User: Which surface of the Nonomuraea subtilisin inhibitor domain-containing protein does this nanobody cover?

Target: MRAIKILALTGAFMMAATAPALAEQRPRSSLKVAVTVADTAKTVRLTCDRDGGDHPTPRAACRLLRAVKGRPARLEVRKNPICTKEFRPHTVEIWGAWRGKPVRFTKTYSNACLMKAAGGAVFTL

Starting nanobody: QLQLVESGGGLVQAGGSMRLSCAASRNIFSYRVGWHRQAPGKQRELVAKILFDFPDYADSVKGRFTISRDNTKNTVYLQMNSLKVEDTAVYYCAALDLDASKFYWGQGTQVTVSS

Backbone model:
Amino acid sequence: MRAIKILALTGAFMMAATAPALAEQRPRSSLKVAVTVADTAKTVRLTCDRDGGDHPTPRAACRLLRAVKGRPARLEVRKNPICTKEFRPHTVEIWGAWRGKPVRFTKTYSNACLMKAAGGAVFTL
Amino acid sequence: QLQLVESGGGLVQAGGSMRLSCAASRNIFSYRVGWHRQAPGKQRELVAKILFDFPDYADSVKGRFTISRDNTKNTVYLQMNSLKVEDTAVYYCAALDLDASKFYWGQGTQVTVSS
Repeated sequence: MRAIKILALTGAFMMAATAPALAEQRPRSSLKVAVTVADTAKTVRLTCDRDGGDHPTPRAACRLLRAVKGRPARLEVRKNPICTKEFRPHTVEIWGAWRGKPVRFTKTYSNACLMKAAGGAVFTL
Repeated sequence: QLQLVESGGGLVQAGGSMRLSCAASRNIFSYRVGWHRQAPGKQRELVAKILFDFPDYADSVKGRFTISRDNTKNTVYLQMNSLKVEDTAVYYCAALDLDASKFYWGQGTQVTVSS
């Protein structure tokens, strides 16, 4: 009786379908930060929880954003700042995702001192 | 090349209303679009802007001015209500490509508010 060994080899060939291992492969926190002064704008990419991108100080910026749960409108690095009354508007715009949730922020500050008092390292490009 | 053309300016009495239009030569949906004004002897100031569907306003116009867009016409509007003499200025439309850091400016439209 010699008839049964061929069926085992046919069954092994049925492994053509594979499921890849699923892992998070990129940060879910990826933001664009832009600062505009007069006719000049600068835009950087900030990633968090792997703190990086081309933002000049990503670790400090991400630490501030984590403290406000990724809500730029809640940033207040210095309360009641003492700033000059110089009128040189700085517009900050932030858009992207924080841990999978969309982020949209826009605000114009009367000068750099007021902008930095609010956002600190996050807005300092 | 992007071109911007403002229209809708003119003379209006204090307390009146006026709508400015900024027509773009091509699609500007992804641009930050703003209205700036310059009164004689004053610095040019941003009074309203819109990025996607997020408008923002200077404190001096908040509650009186509304920025909006019609993407089917490549046009951005500034509705100005409860106008004051101090709103008298040349109004400029500007479009900013934030990724390229490039501004495009219109030629301006005069708004004159008489008492």

Model: It covers a face of beta strands, including target Thr36, Thr43, Glu93 and Trp95, and the loop carrying Asp39. Numbering is sequential along each chain, not an antibody scheme. All structures and outcomes here come from computed predictions rather than measurements. Each design modifies the best nanobody so far, the template.

User: Tell me what tyrosine 31 to aspartate does to affinity.

Model: It lowers predicted affinity. This CDR1 tyrosine has no steady target contact, yet the variant cannot be placed reliably, so contacts don't explain the loss.

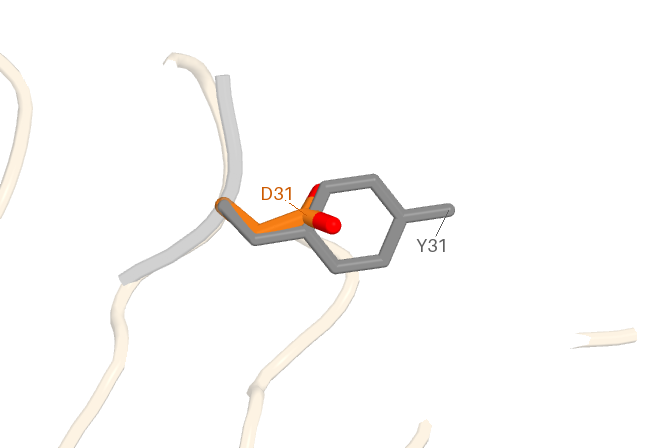
Tyrosine 31 to aspartate overlaid on the template's pose, old side chain gray and new orange, with no target residue (otherwise blue) near enough to draw. Throughout, dashed lines are the polar contacts of just the one model drawn; a bond that most other predictions lack is treated as absent in the text.

User: Could phenylalanine 54 to tyrosine, leucine 96 to phenylalanine and leucine 98 to tyrosine weaken the interaction?

Model: Yes, they likely weaken it greatly. In the template, Phe54 meets target Arg104, Leu96 meets Thr36 and Ala41, and Leu98 meets Trp95. No dependable pose emerges, and no single substitution can be blamed.

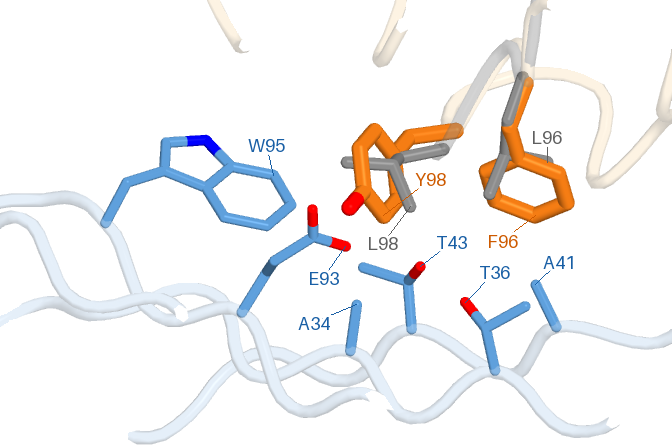
Leucines 96 and 98 to phenylalanine and tyrosine, overlaid near target Thr36 and Trp95.

User: Would phenylalanine 103 to aspartate make the binder better?

Model: Probably not; it looks far worse, with uncertain placement. The CDR3 ring rests against target Thr36 and Asp39. Aspartate plausibly sacrifices that packing and repels Asp39.

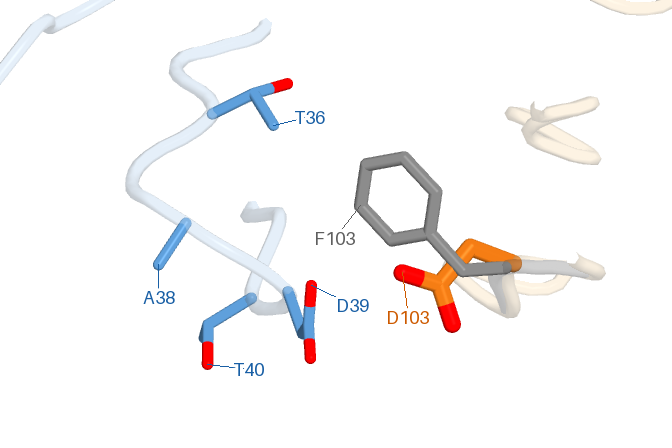
Phenylalanine 103 to aspartate, overlaid near target Thr36 and Asp39.

User: Predict the consequence of aspartate 56 to lysine, serine 101 to tyrosine and phenylalanine 103 to methionine for target engagement.

Model: Probably much weaker engagement, without a settled pose. Binder Asp56 touches target Thr106, and Ser101 hydrogen-bonds to target Ala41's backbone. Tyrosine may crowd that spot, though the charge reversal or lost ring could also matter.

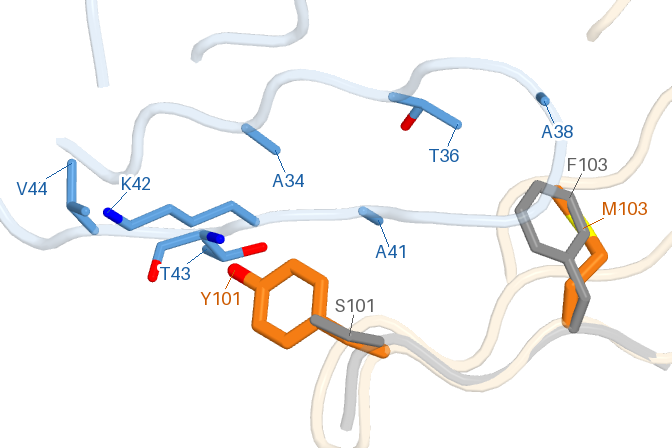
Serine 101 to tyrosine and phenylalanine 103 to methionine, overlaid near target Thr36 and Ala41.

User: I need a binder at least as good as the template. Do phenylalanine 54 to histidine, aspartate 56 to leucine and leucine 98 to glutamine clear that bar?

Model: No, the prediction falls far short and gives no trustworthy pose. More polar side chains may pack poorly against target Arg104 and Trp95.

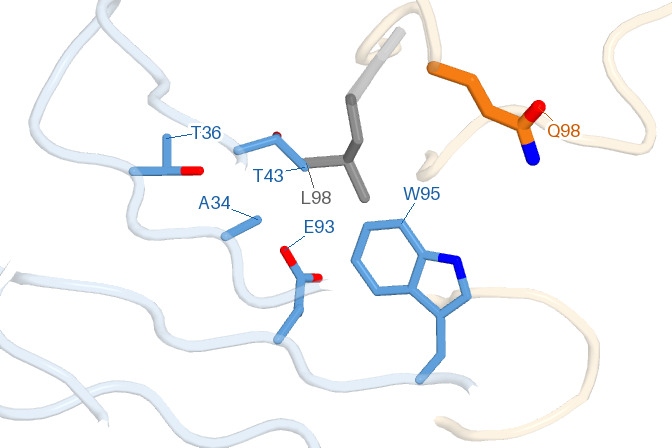
Leucine 98 to glutamine, overlaid near target Thr43 and Trp95.

User: What do leucine 51 to isoleucine, aspartate 56 to isoleucine and phenylalanine 103 to asparagine do to affinity?

Model: They sharply lower predicted affinity, leaving placement unresolved. Binder Leu51 lies against target Glu93 and Trp95. Reshaping it along with the contacts at target Thr106 and Thr36 may disturb too much at once.

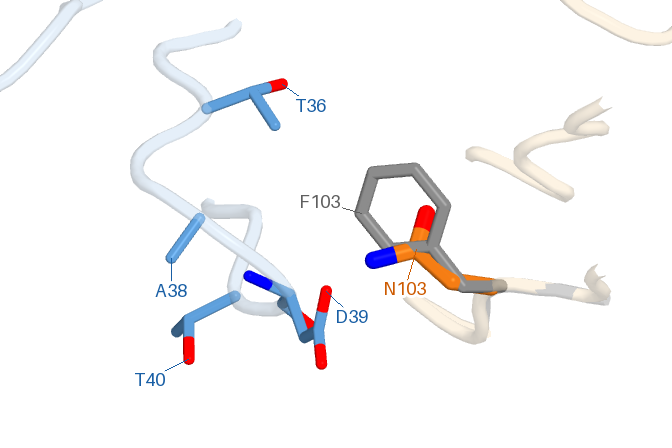
Phenylalanine 103 to asparagine, overlaid near target Thr36 and Asp39.

User: Could arginine 32 to histidine, leucine 98 to alanine and serine 101 to valine weaken the interaction?

Model: Yes, likely by a lot. The new pose is unreliable, but histidine presumably forfeits the salt bridge to target Glu93, alanine offers Trp95 less surface, and valine lacks a hydroxyl for Ala41's backbone.

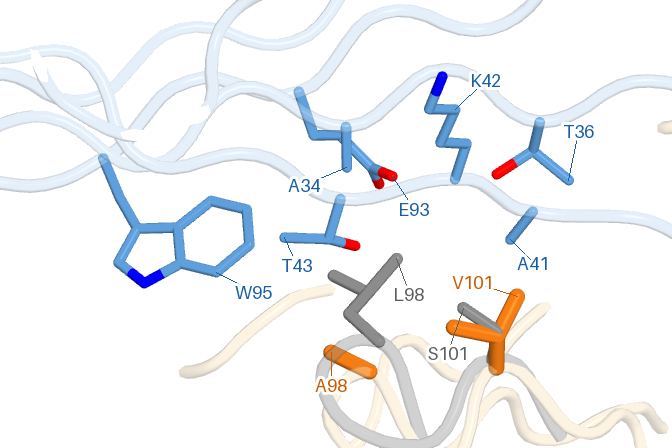
Leucine 98 to alanine and serine 101 to valine, overlaid near target Ala41 and Trp95.

User: Would tyrosine 31 to aspartate, phenylalanine 54 to tryptophan and leucine 98 to phenylalanine make the binder better?

Model: Probably, yes, by a wide margin, and this becomes the template. In CDR2, Trp54 keeps target Arg104 and adds Trp95. In CDR3, Phe98 retains the Trp95 contact and backbone hydrogen bond to target Thr43 while spreading across Lys32, Thr43, Val44 and Arg45. The larger rings plausibly cover the strands better, though neither is tested alone. Binder Asp31 makes no steady contact.

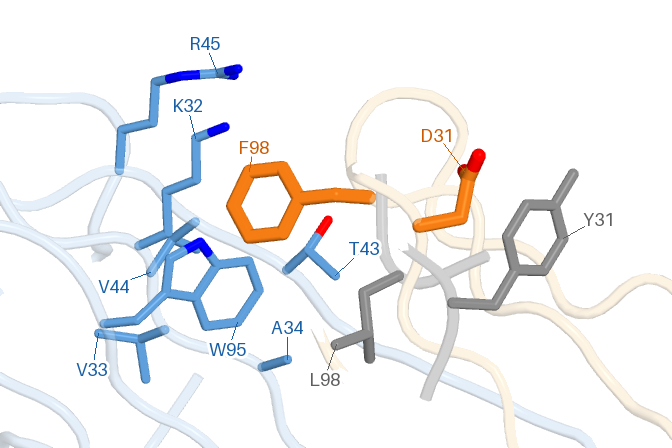
Leucine 98 to phenylalanine and tyrosine 31 to aspartate, with target Lys32, Arg45 and Trp95.

User: Predict the consequence of phenylalanine 29 to tyrosine, arginine 32 to serine and alanine 100 to lysine.

Model: Probably weaker engagement. Position 32 trades its salt bridge with target Glu93 for a hydrogen bond, and binder Phe103 loses target Asp39 and Thr40. A new bridge from binder Lys49 to Glu93 apparently cannot compensate. Positions 29 and 100 still lack steady contacts.

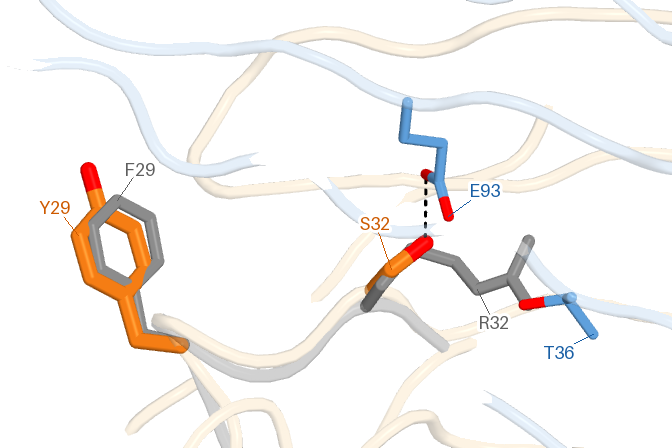
Arginine 32 to serine and phenylalanine 29 to tyrosine, with target Thr36 and Glu93.

User: Does a design with phenylalanine 29 to arginine, leucine 51 to phenylalanine and tryptophan 54 to phenylalanine at least match the template?

Model: No, it is predicted to fall far short. Phe51 adds target Lys32, but position 54 loses Trp95 and binder Asp56 loses Thr106, which may outweigh that gain. Position 29 has no lasting contact either way.

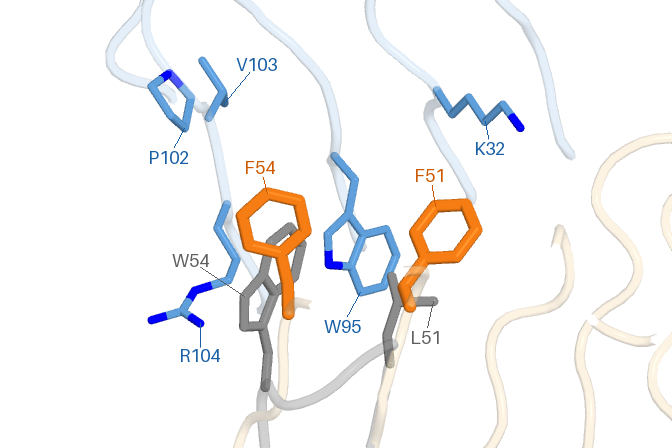
Tryptophan 54 and leucine 51 to phenylalanine, with target Lys32, Trp95 and Arg104.

User: Tell me what isoleucine 28 to serine, tryptophan 54 to phenylalanine and phenylalanine 98 to leucine do to affinity.

Model: They greatly lower expected affinity, and the pose becomes doubtful. Ile28 has no steady contact, so shrinking both side chains beside target Trp95 seems the likelier cause.

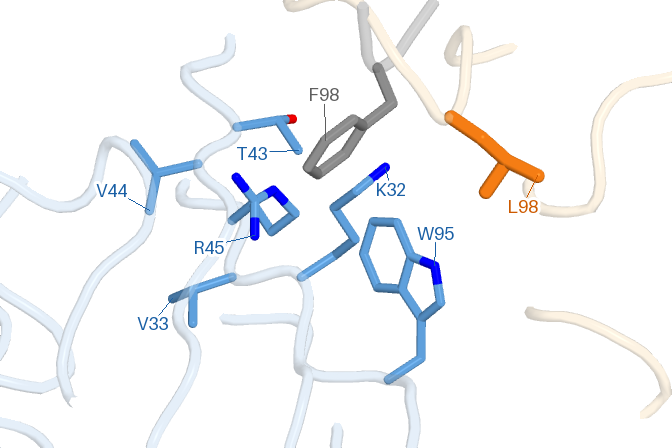
Phenylalanine 98 to leucine, with target Arg45 and Trp95.

User: Could lysine 49 to glutamine, tryptophan 54 to tyrosine and phenylalanine 98 to glutamine weaken the interaction?

Model: Yes, likely severely, with no convincing pose. Lys49 touches target Glu93 and hydrogen-bonds to Thr106. The design puts those contacts at risk along with the aromatic packing around Trp95.

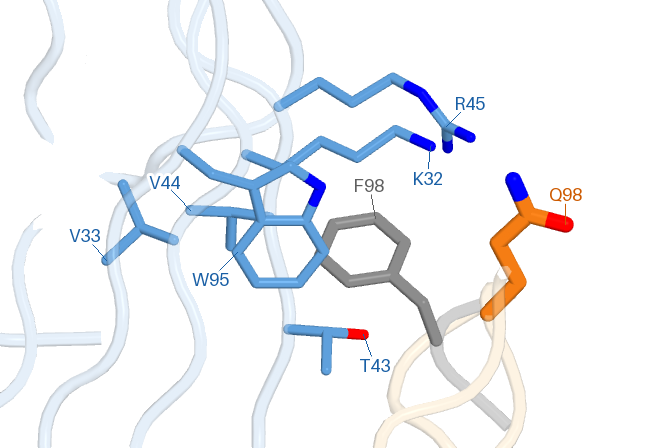
Phenylalanine 98 to glutamine, overlaid near target Val44 and Trp95.

User: Would aspartate 56 to asparagine, phenylalanine 98 to tryptophan and phenylalanine 103 to asparagine make the binder better?

Model: Probably not; it looks about unchanged, so the template stays. Trp98 keeps target Lys32 and Thr43 but swaps Val44, Arg45 and Trp95 for Val33 and Ala34. Both asparagines only graze the target. New contacts, including binder Phe52 with target Lys32 and binder Trp54 with target Phe105, may offset the losses.

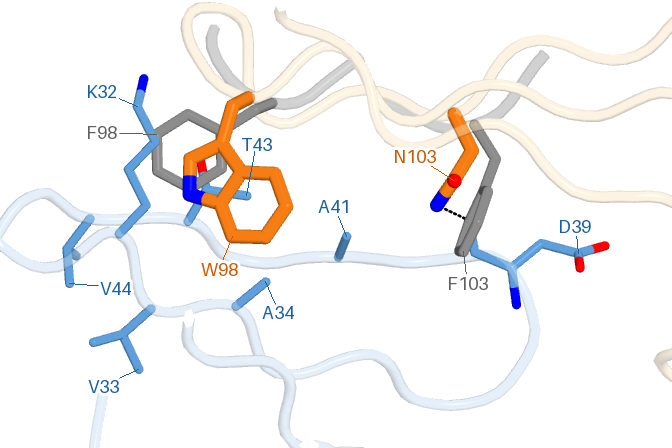
Phenylalanines 98 and 103 to tryptophan and asparagine, with target Val33, Ala34 and Asp39.

User: Predict the consequence of phenylalanine 98 to tyrosine.

Model: Probably weaker engagement. Tyrosine hydrogen-bonds to target Glu93 and reaches Ala34, but gives up Lys32, Val44, Arg45 and the backbone bond to Thr43. Satisfying the hydroxyl seems to pull the ring from a better seat.

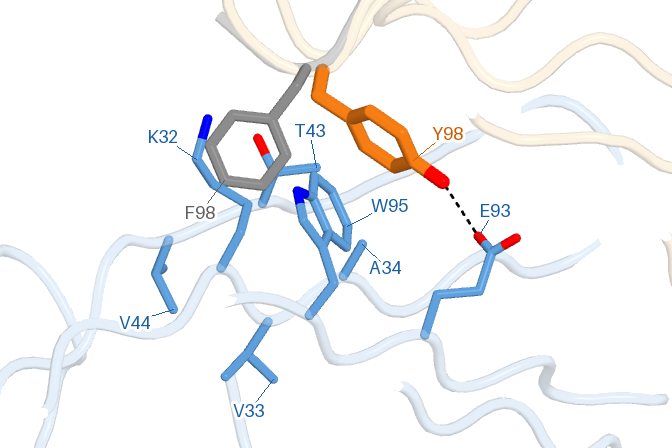
Phenylalanine 98 to tyrosine, with target Thr43, Glu93 and Trp95.

User: I need at least the template's quality. Does phenylalanine 103 to isoleucine clear that bar?

Model: Yes, it is predicted to surpass it by far, and becomes the template. Isoleucine keeps target Thr36 and Asp39 and exchanges Thr40 for Ala41. A compact, branched hydrophobe may fit better where strand meets loop, though this small shift hardly explains so large a gain.

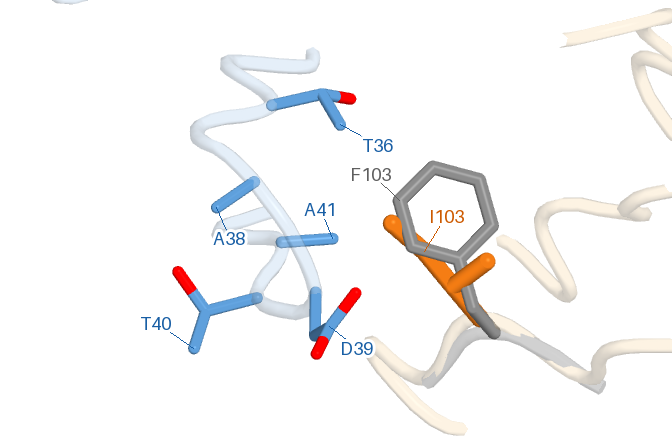
Phenylalanine 103 to isoleucine, with target Thr36, Asp39 and Ala41.

User: What do arginine 32 to serine, lysine 49 to proline and aspartate 56 to glutamate do to affinity?

Model: They lower modelled affinity. The salt bridge to target Glu93 becomes a hydrogen bond, proline loses lysine's hydrogen bond to Thr106, and glutamate only brushes Arg104 and Thr106. Binder Trp54 and Ile103 also lose target Trp95 and Ala41, respectively.

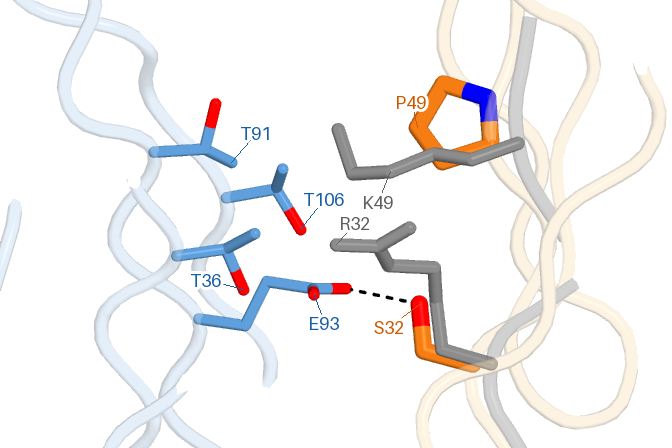
Lysine 49 to proline and arginine 32 to serine, with target Glu93 and Thr106.

User: Which design is best overall?

Model: The one carrying tyrosine 31 to aspartate, phenylalanine 54 to tryptophan, leucine 98 to phenylalanine and phenylalanine 103 to isoleucine. It is predicted to be far better than the start, with a confidently modelled interface.

Final nanobody: QLQLVESGGGLVQAGGSMRLSCAASRNIFSDRVGWHRQAPGKQRELVAKILFDWPDYADSVKGRFTISRDNTKNTVYLQMNSLKVEDTAVYYCAALDFDASKIYWGQGTQVTVSS

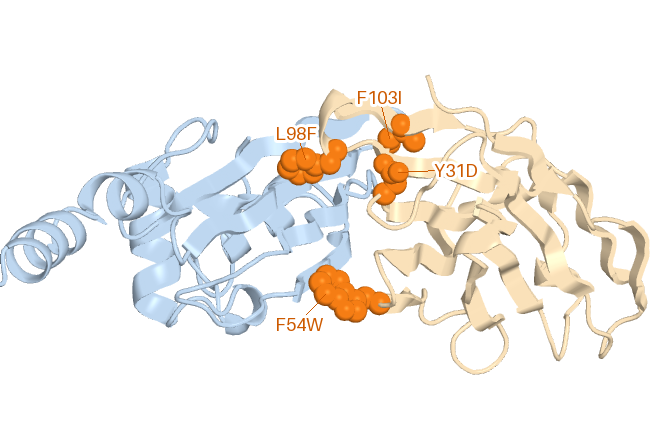
The final complex, target pale blue and binder pale orange, with substituted side chains as orange spheres.

User: What does this target want from a binder?

Model: The predictions favor aromatic packing around target Trp95, from tryptophan at binder position 54 and phenylalanine at 98, plus isoleucine at 103 against target Thr36, Asp39 and Ala41. They also favor keeping the polar contacts: binder Arg32 with target Glu93, and binder Lys49 and Asp56 with target Thr106, although that evidence comes from combined substitutions.

They disfavor aspartate at 103 and tyrosine at 98. Designs that shrink Trp54 or put alanine or glutamine at 98 also fare poorly. Asp31 is carried along but is unfavorable alone, so nothing marks it as a feature to copy.